# Minibinder mutations against dTDP-4-dehydrorhamnose 3,5-epimerase

The target was dTDP-4-dehydrorhamnose 3,5-epimerase from Candidatus Methylopumilus planktonicus.

Target sequence: MRFSSLEIPDVLLIEPKIFEDERGIVFESYRENLIEEKIGRKISFVQENICVSKKGFVRGLHYQTYPMEQDKLVRVTRGEVFDVVVDLRKNLPTFGQYITQVLSSKNRKQLFIPFGFAHGFLTLSDESEFSYKLSNYYSPENQHCLLWSDPQLAIPWPYDFKRIKASIRDQQGHFFDHTNLEASKID

Starting binder sequence: SKKLKKILEKMIAYFHRQEGFNEEQQKFLEEAKKILVRLYSKGIISKEVARRILYNVLYYLIKQQ

Predicted starting complex, target first:
């Protein structure tokens, strides 16, 4: 299992080690002790969601605020997505920066996304199956949406813009410059 | 209101870069921008409401192309 730091070092790219023989492949899709060693703290994923999406749909950008912040471990089990992570930690020099990654069942890349980030993805394949583990349960009172098409962030979605679809809720996400009050509540 | 005008101009430019607006649409958007800035300056709407209205108009126009 290989760990790489990205432009925002707290976000980890995880690439599983693939063991192949005549039957196919085996790999560890999750190994808690290795992740904890890299991040320097304990993690406890208490919920896992499976999300199936059609081509051209964006989901996000979602985050939860104190006291229900979420670490996320994300991967694609079928298909391909363009994944986006936006740093909402207002006290850091990386505030408002973002990471993009193509995640697929073929490249088997995963992201560890610490709390304090907004997360979303665009489905590039005909269909995607997206798995994410969460360190806190869904909390409607603390759940927020950052606008995926925020003109200030100008995220470079690799898709014909007029064909991108989103839920009504995700279309009503807040603008980036209003996030620092919601995401930066750190005890 | 100079700050809001600039924000709305950047928003229009962002969407125009995605799909391009024809001359009629550009004239419409320029007038819509002027109206939203005026309403904000008179205290009738907030900056956030002005931004949201223009975003929704831009998104609708893109979807119609």
């Amino acid at each position: 299992m290989r760990f790489s730091s990205l432009e925002i070092p707290d976000v980890l790219l995880i690439e599983p080690k693939i063991f192949e023989d005549e039957r196919g492949i085996v790999f560890e899709s999750y190994r808690e002790n290795l992740i904890e060693e890299k991040i320097g703290r304990k993690i406890s994923f208490v919920q896992e969601n499976i999300c199936v999406s059609k081509k051209g749909f964006v989901r996000g950008l979602h985050y939860q605020t104190y006291p229900m912040e979420q670490d996320k471990l994300v991967r694609v089990t079928r298909g391909e997505v363009f994944d986006v992570v936006v740093d909402l930690r207002k006290n850091l020099p990386t505030f408002g920066q973002y990471i993009t990654q193509v995640l697929s069942s073929k490249n088997r890349k995963q992201l560890f996304i610490p709390f304090g980030f907004a997360h979303g993805f665009l489905t590039l394949s005909d269909e995607s199956e997206f798995s994410y583990k969460l360190s806190n349960y869904y909390s409607p009172e603390n759940q927020h949406c950052l606008l995926w098409s925020d003109p200030q962030l100008a995220i470079p979605w690799p898709y014909d813009f007029k064909r991108i679809k989103a839920s009504i809720r995700d279309q009503q996400g807040h603008f980036f410059d209003h996030t620092n009050l919601e995401a930066s509540k750190i005890d | 209101s100079k700050k809001l005008k600039k924000i709305l101009e950047k928003m229009i430019a962002y969407f125009h870069r995605q799909e391009g607006f024809n001359e009629e649409q550009q004239k419409f958007l320029e007038e819509a921008k002027k109206i939203l800035v005026r309403l904000y300056s008179k205290g009738i709407i907030s900056k956030e409401v002005a931004r949201r209205i223009l975003y929704n108009v831009l998104y609708y126009l893109i979807k119609q192309q």

All structures and binding effects described here were computed, and none were measured.

## Variant 1: Y55V + K63N

Y55V + K63N came out far behind the starting design in the prediction. Both positions lie in the binder's third helix. Y55 had rested against target L147 and F175 and hydrogen-bonded to S149 and Q171, while K63 had bonded to the target backbone at K162 and I164. The variant could not be placed reliably, so the shorter side chains' failure to reach these partners was only a plausible explanation.

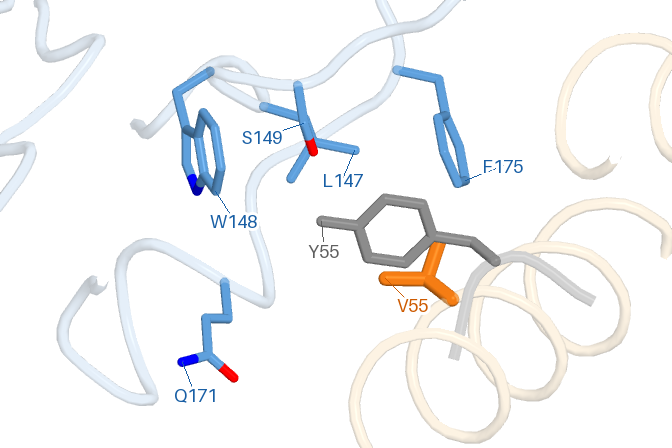
Y55V (old side chain gray, new orange) is shown with target L147, S149, Q171 and F175 (blue). Throughout, dashed lines are the polar contacts of just the one model drawn; some don't hold up in repeat predictions, and the text doesn't count them.

## Variant 2: R51Q + Y55V

R51Q + Y55V was a much poorer predicted binder than the starting design, with no dependable binding arrangement. Binder R51, also in helix 3, had lain against target F175 and formed a salt bridge with D177, which neutral glutamine cannot do. Both variants so far shared Y55V, casting suspicion on the missing tyrosine without isolating it.

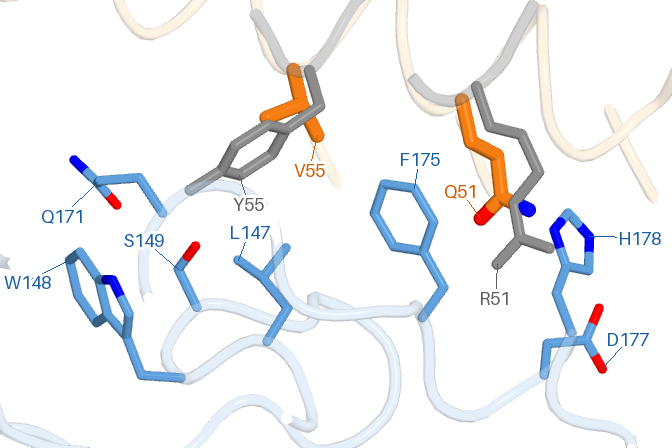
R51Q + Y55V is shown with target L147, S149, Q171, F175 and D177.

## Variant 3: R52Q + K63L

With R52Q + K63L, the modelled interface deteriorated. In helix 3, binder R52 had hydrogen-bonded to the backbone of target G173 and leaned on F175, whereas Q52 only grazed F175. L63, whose side chain cannot donate hydrogen bonds, merely brushed target K162. Binder E19 and Y59 also lost hydrogen bonds, although Y59 gained contact with target F161. Long, basic side chains seemed better suited to reaching the target's backbone.

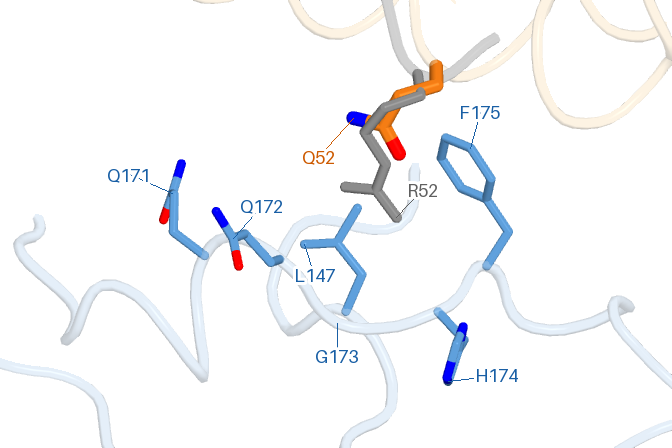
R52Q is shown with target G173, H174 and F175.

## Variant 4: M11L + Y14E

The prediction put M11L + Y14E far behind the starting design. In the binder's first helix, M11 had contacted target P151 and F175, and Y14 had covered P151, A154 and F161. No trustworthy complex emerged. Replacing an aromatic ring with a charge on this nonpolar patch was the likelier cause, though leucine could have contributed.

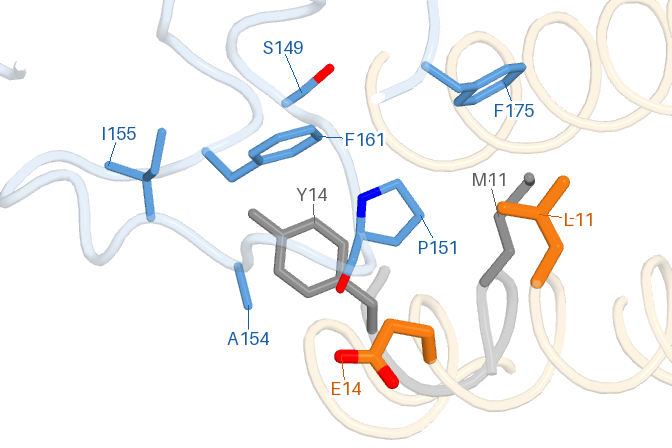
M11L + Y14E is shown with target P151, A154, F161 and F175.

## Variant 5: Q25E + R51Q

Q25E + R51Q was a better predicted binder and became the best design so far. Binder position 25, in helix 2, had no consistent target contact before or after. Q51 stayed against target F175 and exchanged the D177 salt bridge for a hydrogen bond to H178, while binder E19 lost its bond to the target K162 backbone. The salt bridge appeared dispensable, but the contacts did not clearly explain the gain. Both mutations were carried forward.

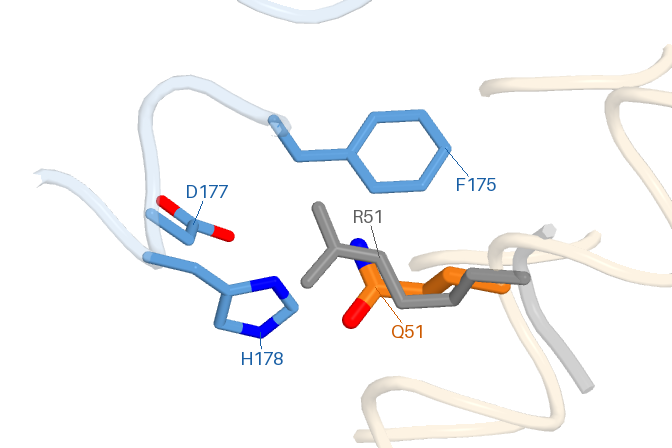
R51Q is shown with target F175, D177 and H178.

## Variant 6: E48G + Y55F

E48G + Y55F fell behind the best design so far in the prediction. Glycine at binder position 48, in helix 3, lost most of the contact with target H178. F55 lay against target L147, S149, P151 and F175 but lacked the hydroxyl that had bonded to S149 and Q171. Those bonds may have mattered, though glycine also tends to destabilize helices.

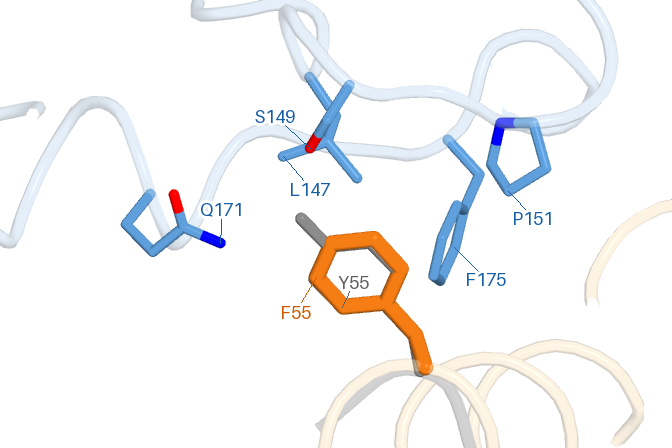
Y55F is shown with target L147, S149, P151, Q171 and F175.

## Variant 7: Y55Q + I62E

The modelled interface deteriorated sharply with Y55Q + I62E, and the binder's placement became uncertain. Glutamine could still offer hydrogen bonds but had no ring to lay against target L147 and F175. Glutamate put a charge near the end of helix 3, where binder I62 had nestled against target F161 and K162. Either loss of nonpolar surface could have been responsible.

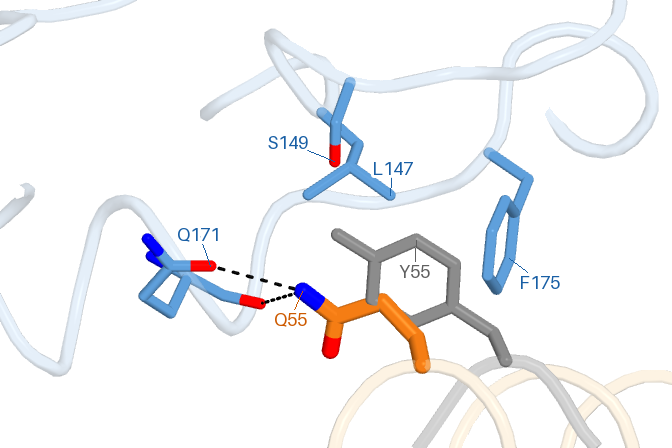
Y55Q is shown with target L147, S149, Q171 and F175.

## Variant 8: E19D + E48K

E19D + E48K left predicted binding about level with the best design so far, and was not kept. In helix 1, binder E19 had touched target K162 but sat near the similarly charged D160; D19 formed a salt bridge with K162 instead. Binder K48 retained contact with target H178 but approached another positive charge, K185. The effects may have cancelled, or both been small.

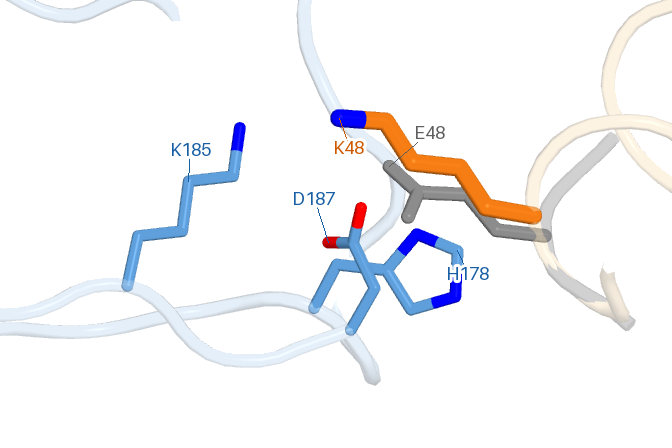
E48K is shown with target H178, K185 and D187.

## Variant 9: Y59L + Q65W

Y59L + Q65W was a poorer predicted binder than the best design so far. Binder Y59, in helix 3, had touched and hydrogen-bonded to target Q171, which the shorter, nonpolar leucine scarcely reached. At the binder's tail, W65 lost glutamine's faint contact with target K162. Binder I62 also lost contact with K162, and K63 its backbone bonds, suggesting that this whole end had loosened.

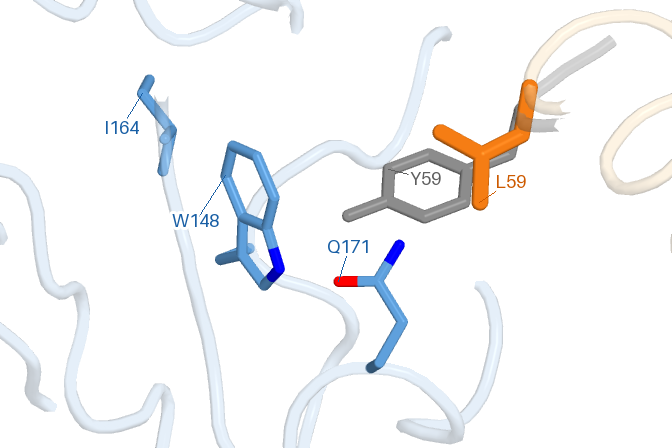
Y59L is shown with target W148, I164 and Q171.

## Variant 10: M11A + E19S

M11A + E19S came out ahead in the prediction and became the best design so far. Binder A11 kept contact with target P151 but gave up F175. S19 removed the negative charge beside target D160 and hydrogen-bonded to both D160 and the F161 backbone. Binder I7 and K10 also gained hydrogen bonds to target Q152. The smaller side chains may have let helix 1 settle more snugly, though their contributions could not be separated. Both were carried forward.

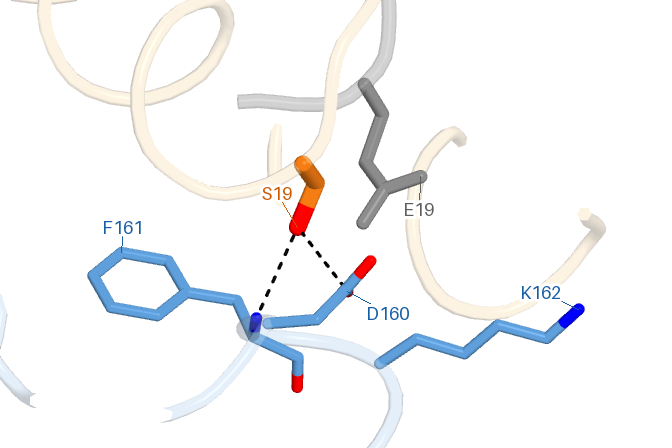
E19S is shown with target D160, F161 and K162.

## Variant 11: Q18A + K63N

Against the updated design, Q18A + K63N made the modelled interface deteriorate. Binder Q18, in helix 1, had bonded to the target backbone at W157 and Y159; alanine kept only its contact with F161. K63 had bonded to the backbone of target F161, K162 and I164, whereas N63 hardly reached K162. Binder S19 lost its hydrogen bonds too. Both shortened side chains probably weakened the hold on this part of the target.

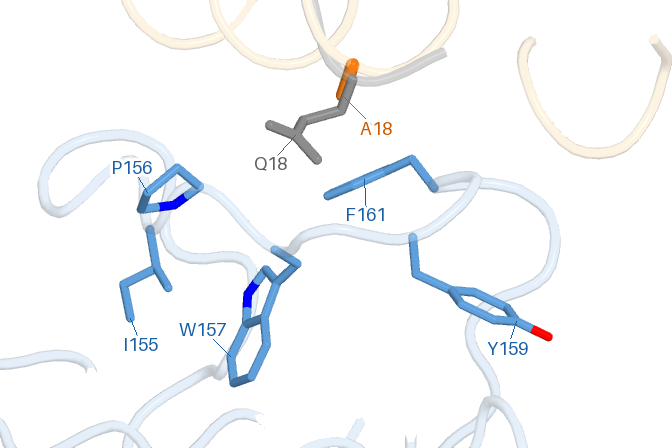
Q18A is shown with target W157, Y159 and F161.

## Variant 12: Y14F + Q65N

Predicted binding was essentially unchanged by Y14F + Q65N, which was not kept. Binder F14 still covered target P151, A154 and F161, but lost contact with S149 and I155, including the hydrogen bond to the I155 backbone. N65 bonded to target K162 through its own backbone, while binder K10, Q18 and S19 lost hydrogen bonds. The ring at position 14 seemed more important than its hydroxyl.

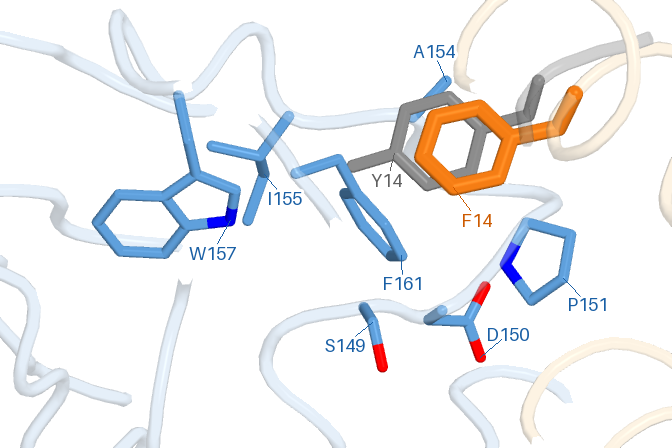
Y14F is shown with target P151, A154, I155 and F161.

## Variant 13: Q18A + Y55V

Q18A + Y55V came out behind the best design so far in the prediction. Binder A18 again lacked the bonds to the target backbone. V55 touched target P151 and F175 but lost L147 and the hydrogen bonds to S149 and Q171; binder Y59 also lost its Q171 bond. Unlike the earlier Y55V variants, this one retained a defined interface, perhaps because the mutations carried forward helped to support it.

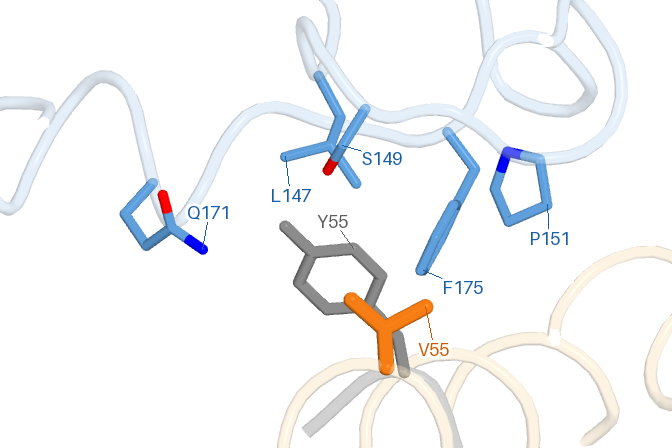
Y55V is shown with target L147, S149, P151, Q171 and F175.

## Variant 14: Q18M + Q51Y

Q18M + Q51Y finished roughly even with the best design so far in the prediction, and was not kept. Binder M18 traded hydrogen bonds for nonpolar contact with target P156 and W157, staying against F161. Y51 kept target F175, added P151, and bonded to D150 and the Q152 backbone. These gains may have offset the hydrogen bonds lost at binder positions 7, 18, 19 and 52.

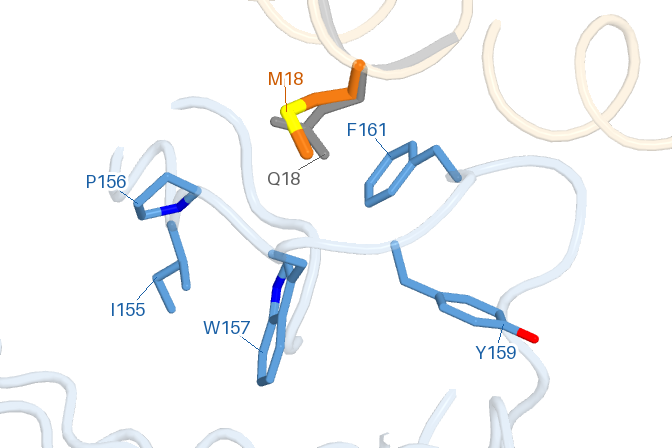
Q18M is shown with target P156, W157, Y159 and F161.

## Variant 15: Y14V + E48R

Y14V + E48R was a poorer predicted binder than the best design so far. Binder V14 still met target P151 and A154 but no longer reached S149, I155 or F161, and binder Q18 and S19 lost hydrogen bonds. R48 preserved the contact with target H178. Despite new contacts from binder F15, Q51 and Y59, the missing ring seemed costly, although arginine's effect was not isolated.

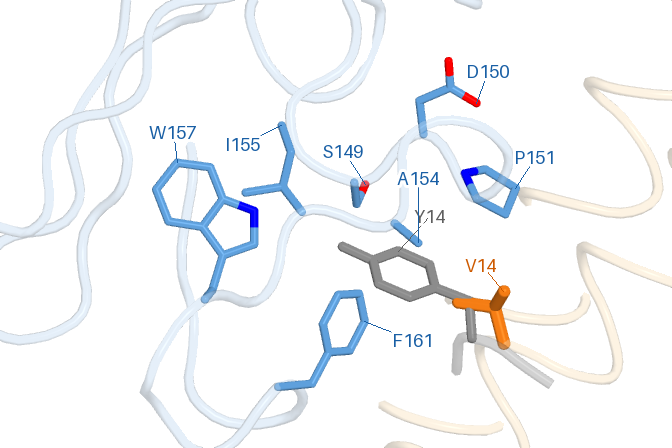
Y14V is shown with target P151, A154, I155 and F161.

## Variant 16: K63N + Q65D

With K63N + Q65D, the modelled interface deteriorated relative to the best design so far. Neither new side chain held a lasting target contact, so the binder lost K63's backbone bonds and Q65's contact with target K162. Binder S19 also lost its hydrogen bonds, though Q18 gained one with the target F161 backbone. Asparagine again appeared too short to replace lysine.

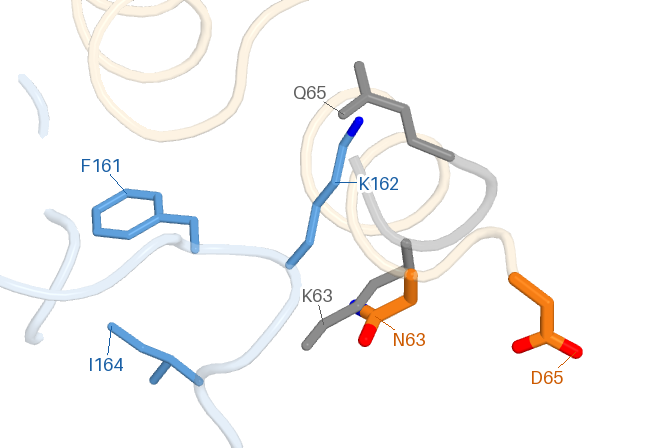
K63N + Q65D is shown with target F161, K162 and I164.

## The final design

The overall best was variant 10, carrying M11A + E19S + Q25E + R51Q. It came out far ahead of the starting design in the prediction, with a confidently modelled interface.

Final binder sequence: SKKLKKILEKAIAYFHRQSGFNEEEQKFLEEAKKILVRLYSKGIISKEVAQRILYNVLYYLIKQQ

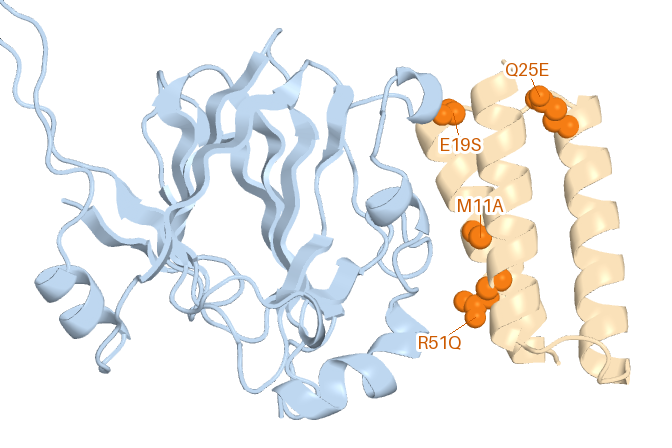
The whole final complex is shown with the target pale blue, the binder pale orange and the mutated side chains as orange spheres.

## What this target wants from a binder

Because mutations came in pairs, preferences at single positions remained inferences. The predictions favored aromatic side chains on the target's nonpolar patches: tyrosine or phenylalanine at binder position 14 over target P151, A154 and F161, and tyrosine at 55, covering target L147 and F175 while bonding to S149 and Q171. Binder F15 and I62 added nonpolar contact with target F161.

Around these, the predictions favored hydrogen-bonding side chains with enough reach: binder Q18, R52 and K63 to the target backbone, and Y59 to target Q171. Small residues at binder 11 and 19 did well together, with serine suiting target D160. Binder position 51 did not need a charge, and methionine at 18 was tolerated alongside tyrosine at 51.

The changes to avoid, judging by the predictions, were acidic residues at binder 14 or 62, replacing Y55 or Y59, and shortening 14, 18, 52 or 63 until they no longer reached their target partners.